# Fitting a minibinder to a Synechococcus secreted protein

How can a small helical protein cover a surface where oily side chains lie among charged and polar ones? Burying hydrophobic groups is favorable, but polar groups that lose their water need new partners. This site, on a putative conserved secreted protein from an unclassified Synechococcus, poses both demands. All structures and changes in binding described here are computed, not measured.

Target sequence: MNIKIILTSILSVAASTWLANPVHSFTSEINAIESVIENRVGTKVLWSNGHDLCKGDIYGFYNPEKDVVVMCQENHSFDYNELIGTLKHEGWHAVQHKCNNNKAALSDELIRKHMDSRTRNVLHNYPHKQHRSEAEARVVENIPTKNWISGVEFYCS

Starting binder: MREPTEADRAARREYERAMDELHKRLGASDDREEKKRIIRRIIETSLNHLDESAARRERDDAAAA

In silico complex, binder last:
Amino acid sequence: MNIKIILTSILSVAASTWLANPVHSFTSEINAIESVIENRVGTKVLWSNGHDLCKGDIYGFYNPEKDVVVMCQENHSFDYNELIGTLKHEGWHAVQHKCNNNKAALSDELIRKHMDSRTRNVLHNYPHKQHRSEAEARVVENIPTKNWISGVEFYCS
Amino acid sequence: MREPTEADRAARREYERAMDELHKRLGASDDREEKKRIIRRIIETSLNHLDESAARRERDDAAAA
Repeated sequence: MNIKIILTSILSVAASTWLANPVHSFTSEINAIESVIENRVGTKVLWSNGHDLCKGDIYGFYNPEKDVVVMCQENHSFDYNELIGTLKHEGWHAVQHKCNNNKAALSDELIRKHMDSRTRNVLHNYPHKQHRSEAEARVVENIPTKNWISGVEFYCS
Repeated sequence: MREPTEADRAARREYERAMDELHKRLGASDDREEKKRIIRRIIETSLNHLDESAARRERDDAAAA
């Protein structure tokens, strides 16, 4: 038995355990959200560096004509919660468009109850017909990933 | 980053128990209208937990200031 083989096995296990917990959980959560968007909603997720619309400091967008969620990599500050929130927000617009006739899925009462003052203020810049759908996306972007996925799987079933 | 208080841990335990029950009922249901009600309850329970946790953190931060 070769000592190098044993050391390689030990390093592989330690590296896998060490990297899997912090890096795998981050990558695993993003991968789970992307997988649900692509496999249950049927929408592609594009991680862009250089898309023309990303040049205006936006974090991402949903294009309903092309049926694509674009994540603007160049504009993110490596904030894990920002990435997850943006992905859930734009992914939920795909749910609204493809699975709920381009309309908010939740009741007005639930959306209004959990809408914060910042959301109320920014809605003044949107046409009124878009207020409920945008408010909903801003509300659901904060829920835990497991529960967000359960919602997507139900509405796009 | 502050360590969780006992109030934080108790709230989390209650949230996890309620959420586990809701997901069990979701998986056992064959009725789409019932599933819709359960999904809305899952979302609402998530949001209430987040709001209550944020409110408690603000009170704790104000008391420590």

Every mutation is in the 65-residue binder, and residues numbered above 100 belong to the target. Each variant is made from, and compared with, the best design so far.

## 1. Positions 43 and 44

Is the variant with I to L at position 43 and E to V at position 44 going to bind worse?

Yes, far worse, the prediction says. On the binder's second helix, I43 rests against L106, while E44 touches L110 and forms a salt bridge with K113. Valine cannot keep that charge pairing, but the variant has no reliable placement on the target, so the cause is uncertain.

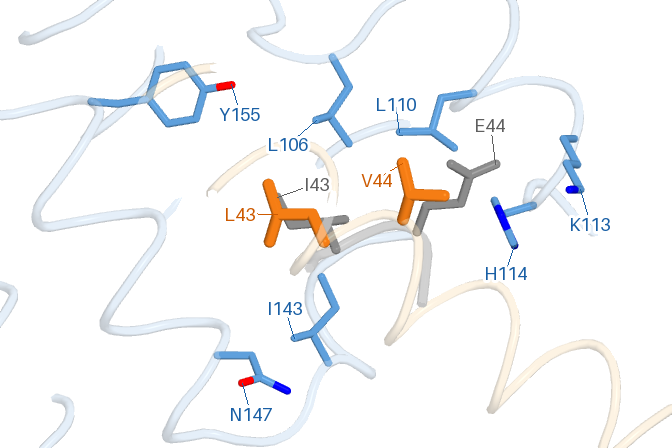
I to L at position 43 and E to V at position 44 near L106, L110 and K113, with old side chains gray, new ones orange and target residues blue. The close-ups each come from a single predicted structure, whose polar contacts are dashed; a bond that most other predictions lack is treated as absent in the text.

## 2. Positions 35 and 39

With K to A at position 35 and I to V at position 39, would the binder hold more firmly?

No, its predicted hold is far weaker. Both original residues reach from the second helix to F154, and I39 also covers S150 and G151. Smaller side chains may leave this patch underfilled, though no dependable model of the complex emerges.

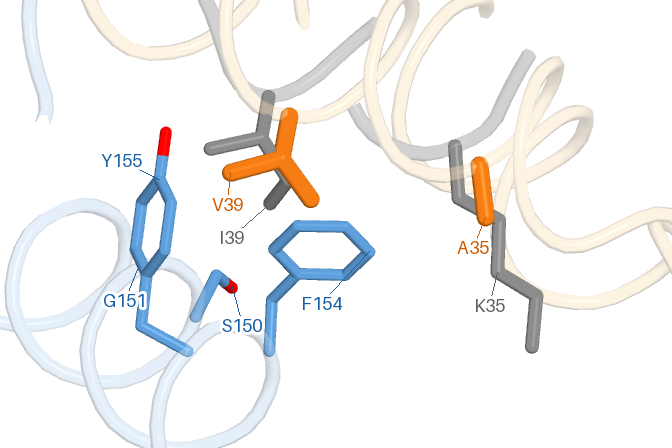
K to A at position 35 and I to V at position 39, beside target S150, G151 and F154.

## 3. Positions 43 and 52

If we swap in I to V at position 43 and E to S at position 52, does binding change?

Yes, it is predicted to fall sharply, and the binder's placement becomes uncertain. E52 has no steady target contact, whereas I43 meets L106. Valine may be too short for that hydrophobic contact, although an indirect effect of S52 is possible.

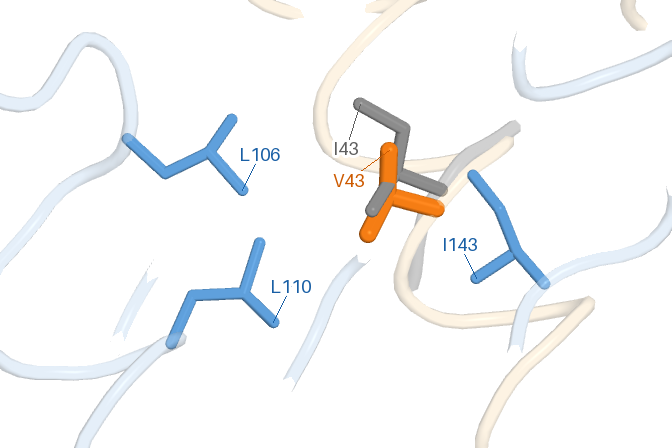
I to V at position 43, beside target L106, L110 and I143.

## 4. Positions 35 and 36

Would K to H at position 35 and K to Q at position 36 hurt how the binder sticks?

Yes, they are predicted to hurt badly. Both lysines lie against F154, and their long carbon chains plausibly suit its aromatic ring. Histidine and glutamine offer less of that flexible surface, but their contacts cannot be assigned reliably.

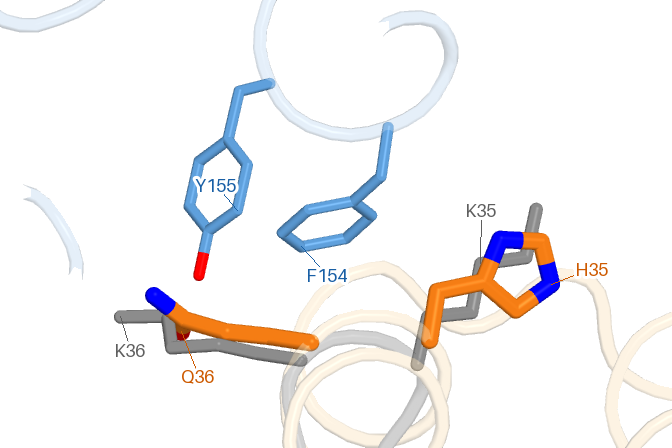
K to H at position 35 and K to Q at position 36, beside target F154 and Y155.

## 5. Positions 32 and 50

Will R to Q at position 32 and L to V at position 50 make binding worse?

Yes, computed binding is much worse. Early in the second helix, R32 leans on F154 and hydrogen-bonds to S157; much farther along, L50 meets N142. Both replacements are shorter and might fall out of reach, though there is no trustworthy pose to check.

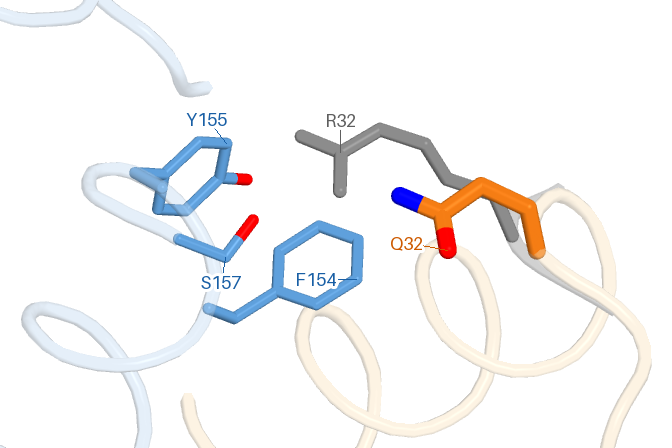
R to Q at position 32, beside target F154 and S157.

## 6. Positions 36 and 47

Given K to R at position 36 and L to W at position 47, would the binder grip more firmly?

No, far less firmly in the prediction, which finds no convincing pose. Arginine keeps the charge of K36, a neighbor of F154. L47 nestles against H114, V139 and I143, where bulky tryptophan may not fit.

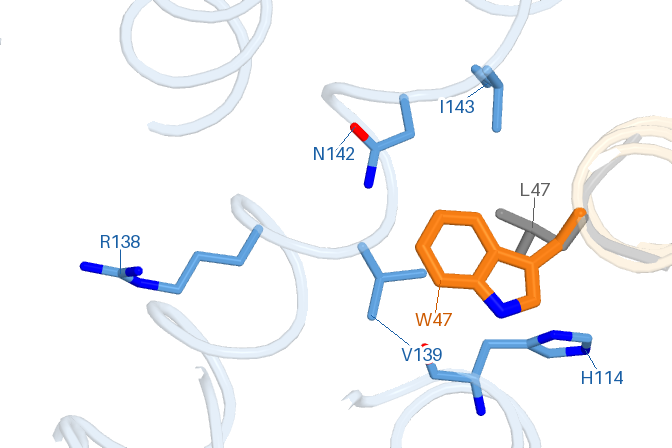
L to W at position 47, laid onto the earlier design's pose beside target H114, V139 and I143.

## 7. Positions 15 and 47

If we introduce Y to K at position 15 and L to F at position 47, does the hold change?

Yes, the binder is predicted to lose much of its hold. The mutations replace a first-helix tyrosine that hydrogen-bonds to N147 and again put a ring where leucine meets V139 and I143. Either could be responsible, and the new contacts remain unresolved.

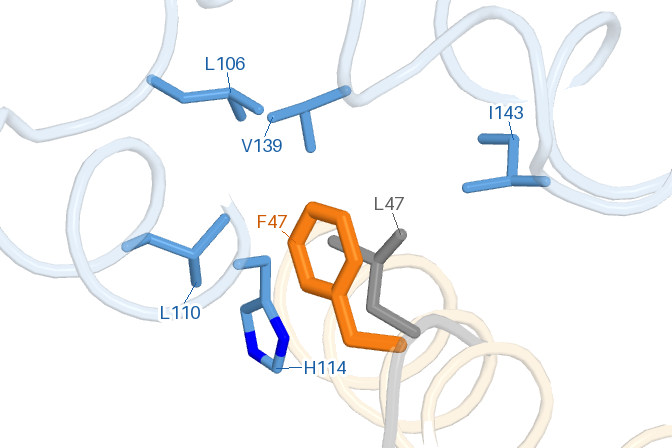
L to F at position 47, beside target H114, V139 and I143.

## 8. Positions 32 and 42

Would R to K at position 32 and I to L at position 42 harm binding?

Yes, severe harm is predicted, with no reliable bound arrangement. Lysine keeps the charge but may not reproduce arginine's contacts with F154 and S157. Leucine branches differently from I42, which sits against N147. Shape may therefore matter even between similar residues.

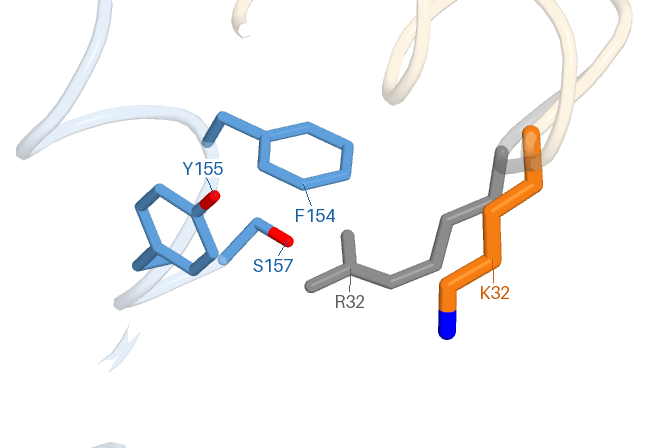
R to K at position 32, beside target F154 and S157.

## 9. Positions 32 and 40

Is the variant with R to D at position 32 and R to E at position 40 going to bind worse?

No, it is predicted to bind better, and both mutations carry forward. On the second helix, R40 hydrogen-bonds to the backbone of A105. E40 instead lies against L106 and L110 and hydrogen-bonds to the backbone and side chain of S107, a natural role for a carboxylate.

Meanwhile, D32 loses the S157 bond and only grazes F154. The contacts suggest that E40 supplies the gain, but neither mutation is tested alone.

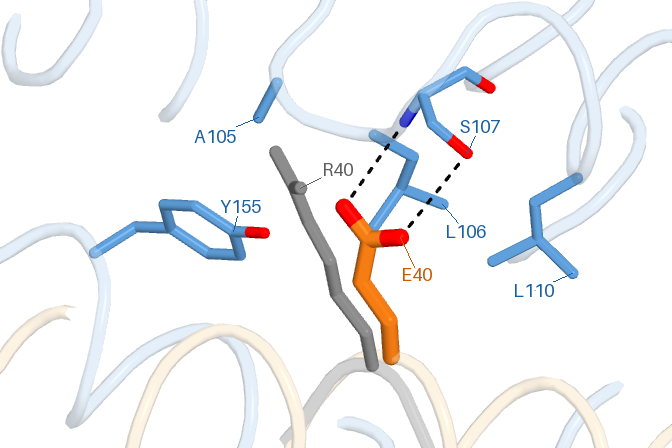
R to E at position 40, beside target A105, L106, S107 and L110.

## 10. Positions 23 and 32

With H to Y at position 23 and D to R at position 32, would the binder hold more firmly?

Yes, its predicted hold is firmer, and this becomes the best design so far. On the first helix, H23 touches K146 and hydrogen-bonds to S150. The longer tyrosine keeps those interactions, packs against S150 and adds a hydrogen bond to N147.

The restored R32 regains its F154 packing and S157 bond, and also bonds to the F154 backbone. Elsewhere, binder N48 gains a hydrogen bond to H114. Either mutation, or both, could account for the improvement.

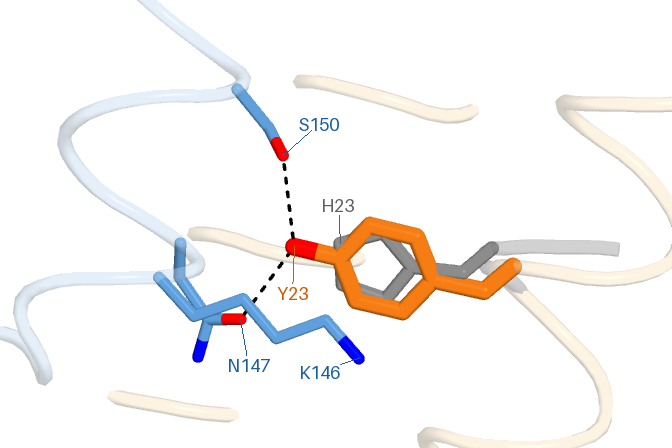
H to Y at position 23, beside target K146, N147 and S150.

## 11. Positions 39 and 46

If we swap in I to E at position 39 and S to F at position 46, does binding change?

Yes, predicted binding drops steeply, leaving no credible pose. Glutamate would bring a charge to the patch that I39 covers at S150, G151 and F154. Phenylalanine cannot make the S46 hydrogen bond to N147 and may crowd I143.

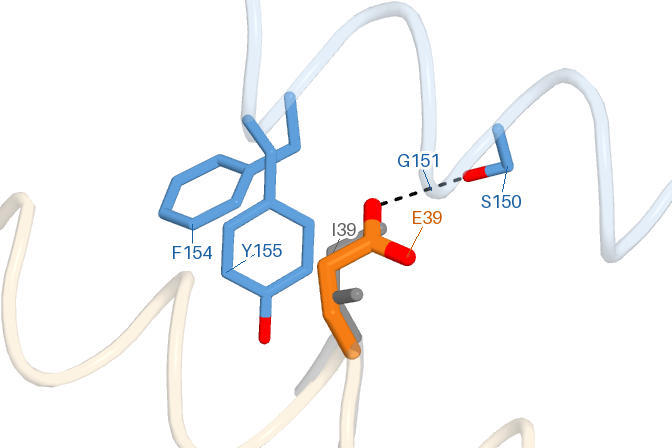
I to E at position 39, beside target S150, G151 and F154.

## 12. Positions 47 and 50

Would L to Q at position 47 and L to Y at position 50 hurt binding?

Yes, they are expected to hurt greatly. Polar Q47 keeps H114 but loses the hydrophobic V139 and I143. Y50 meets P144 instead of N142, and M19, on the first helix, leaves N147. Renewed E40 contacts with L106 and S107 apparently cannot compensate.

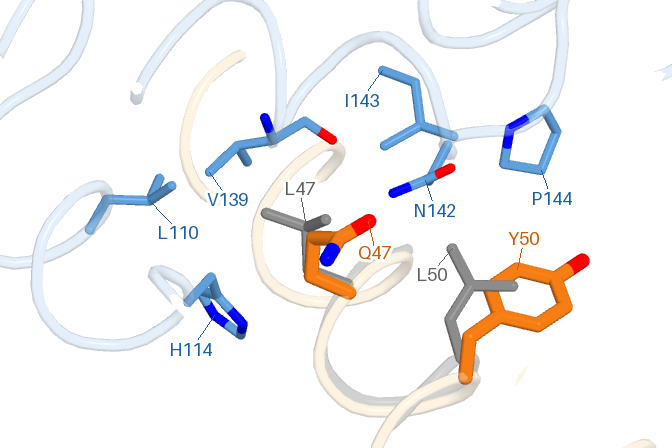
L to Q at position 47 and L to Y at position 50, beside target H114, V139, N142, I143 and P144.

## 13. Positions 39 and 44

Will I to N at position 39 and E to M at position 44 make binding worse?

Yes, modelled binding is far worse. N39 retains F154 but loses S150 and G151. Uncharged M44 gives up the K113 salt bridge and merely brushes L110 and H114. Although I43 gains I143, M19 leaves N147 and Y23 loses its S150 bond, suggesting a disturbance across both helices.

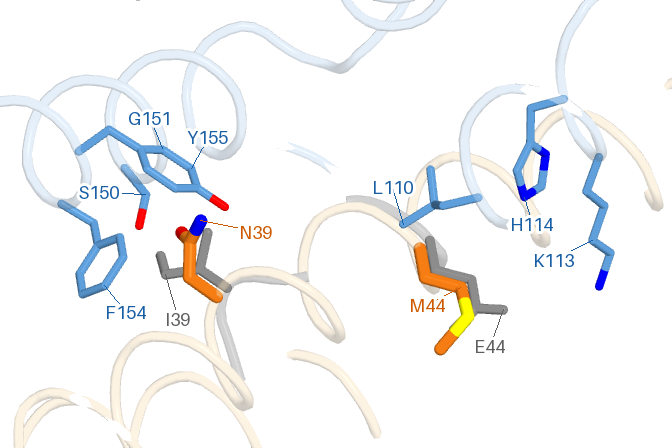
I to N at position 39 and E to M at position 44, beside target L110, K113, S150 and F154.

## 14. Positions 32 and 50

Given R to I at position 32 and L to Y at position 50, would the binder grip more firmly?

No, less firmly, by prediction. I32 still meets F154, but arginine's hydrogen bonds disappear. Y50 again trades N142 for P144, and M19 loses N147. Added packing of E40 against L106 and I43 against I143 seems insufficient to offset this.

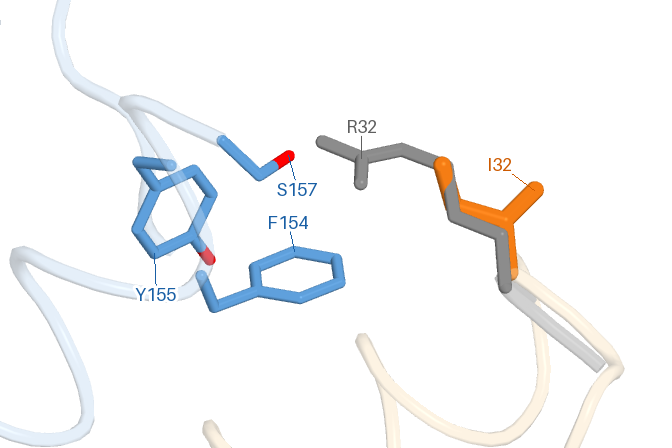
R to I at position 32, beside target F154 and S157.

## 15. Positions 40 and 42

If we introduce E to L at position 40 and I to V at position 42, does the hold change?

Not really; predicted binding is about the same, and neither mutation is kept. In the best design so far, E40 only skims the region around L106 and S107, so leucine, also loosely engaged, may have little to lose. V42 still meets N147. Elsewhere, L50 gains I143 while I39 loses G151.

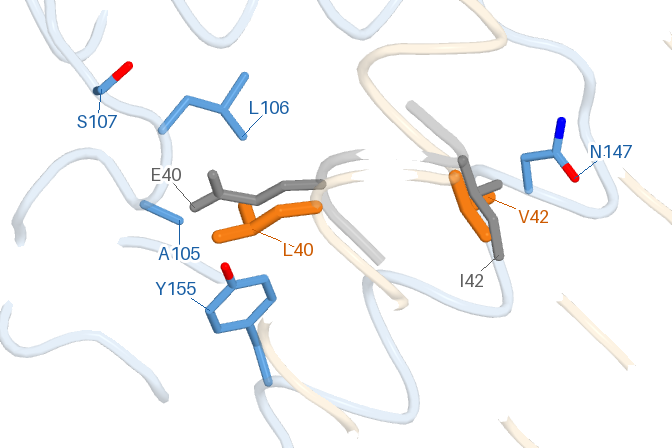
E to L at position 40 and I to V at position 42, beside target A105, L106, N147 and Y155.

## 16. Positions 32 and 40

Would R to M at position 32 and E to L at position 40 harm binding?

Yes, a large loss is predicted. M32 lacks arginine's hydrogen bonds and scarcely reaches F154, L40 only grazes L106 and Y155, and I39 loses G151. Because the previous variant tolerates L40, suspicion falls on M32. Still, variant 9 improves without arginine, so those lost bonds are an incomplete explanation.

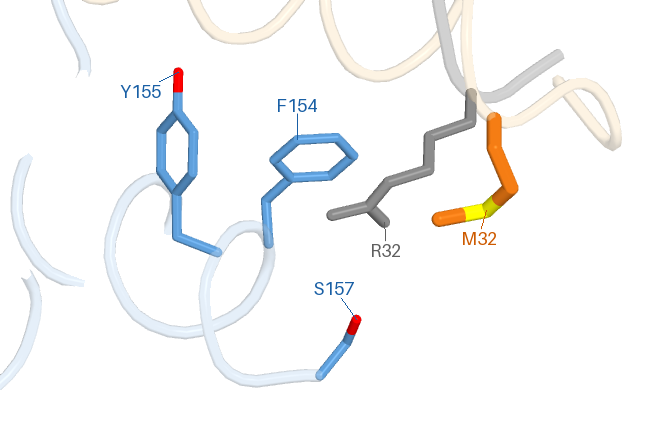
R to M at position 32, beside target F154 and S157.

## 17. Positions 32 and 39

Is the variant with R to S at position 32 and I to L at position 39 going to bind worse?

Yes, far worse in the prediction. Short S32 loses the hydrogen bonds and most of the F154 contact. L39 keeps isoleucine's partners and adds Y155, yet M19 loses N147 and E44 loses L110. A local gain can evidently accompany a poorer fit elsewhere.

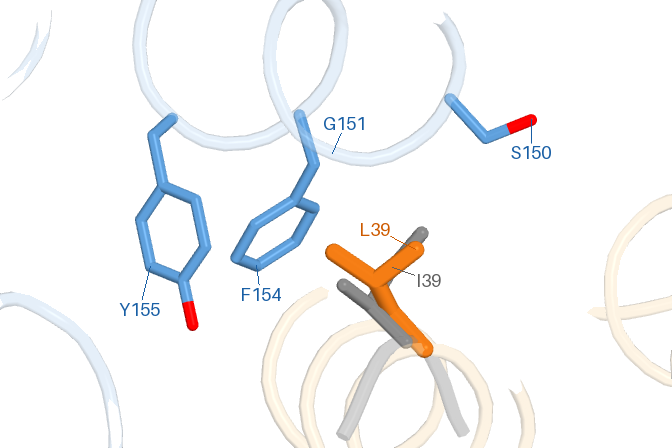
I to L at position 39, beside target S150, G151, F154 and Y155.

## 18. Positions 35 and 50

With K to I at position 35 and L to Y at position 50, would the binder hold more firmly?

No, its computed hold is far weaker. I35 preserves contact with F154, Y50 shifts from N142 to P144, and I43 gains I143. However, M19 loses N147, I39 loses G151, and R32 loses its bond to the F154 backbone. Every Y50 variant loses that M19 contact, so the larger ring may nudge the binder out of position.

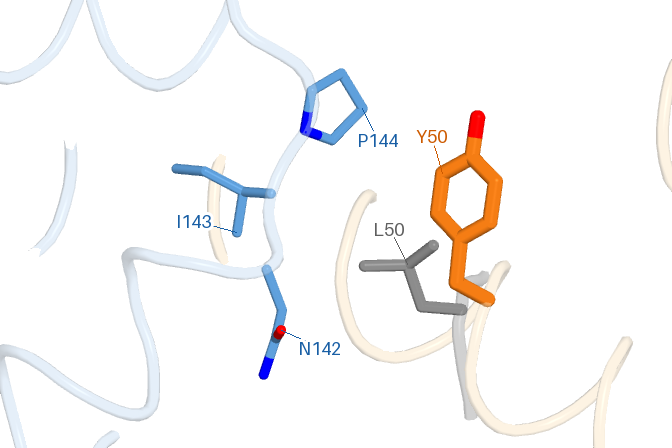
L to Y at position 50, beside target N142, I143 and P144.

## 19. Positions 40 and 50

Would E to R at position 40 and L to A at position 50 hurt how the binder sticks?

Yes, they are predicted to hurt badly, and the binder cannot be placed reliably. Arginine reverses the charge of the lightly engaged E40, while alanine probably cannot reach N142. The starting design docks with R40, which casts suspicion on A50 without isolating it.

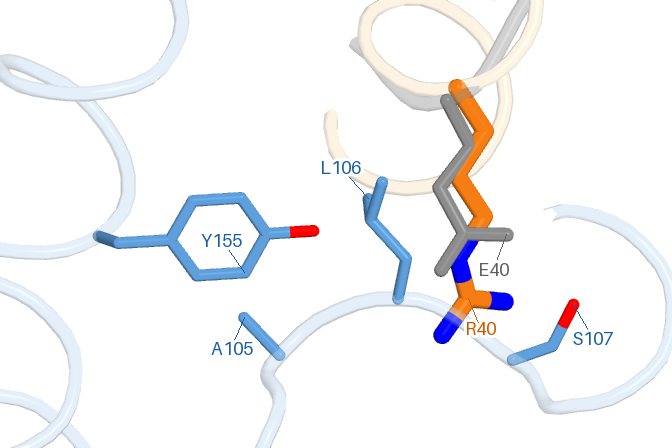
E to R at position 40, beside target A105, L106 and S107.

## What does this target want from a binder?

The best design overall is variant 10, which has a confidently modelled interface and is predicted to bind far better than the start. Its net mutations are H to Y at position 23 and R to E at position 40.

Final binder: MREPTEADRAARREYERAMDELYKRLGASDDREEKKRIIERIIETSLNHLDESAARRERDDAAAA

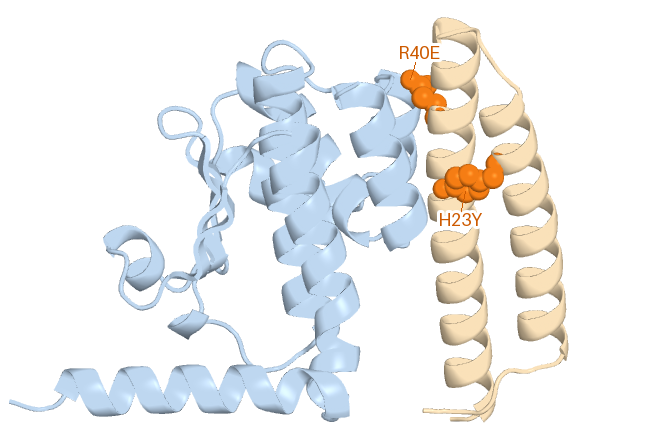
The final complex, with the target pale blue, the binder pale orange and the changed side chains Y23 and E40 as orange spheres.

The predictions favor a stripe of medium-sized aliphatic residues along the second helix: I39 against S150, G151 and F154, I43 against L106, L47 against H114, V139 and I143, and L50 against N142. The long side chains of R32, K35 and K36 gather around F154, with arginine adding hydrogen bonds.

Around that stripe, they favor matched polar partners: Y15, Y23 and the small S46 for N147, E44 for K113, and N48 and D51 for H114. M19 and I42 also pack against N147. Glutamate at position 40 accompanies both improvements, although leucine there, paired with valine at 42, does about as well.

The predictions argue against polar residues at 39 or 47, aromatic rings at 46, 47 or 50, shortening the stripe's side chains, and removing the charge at 44. Because every variant carries two mutations, these preferences for individual positions remain inferences.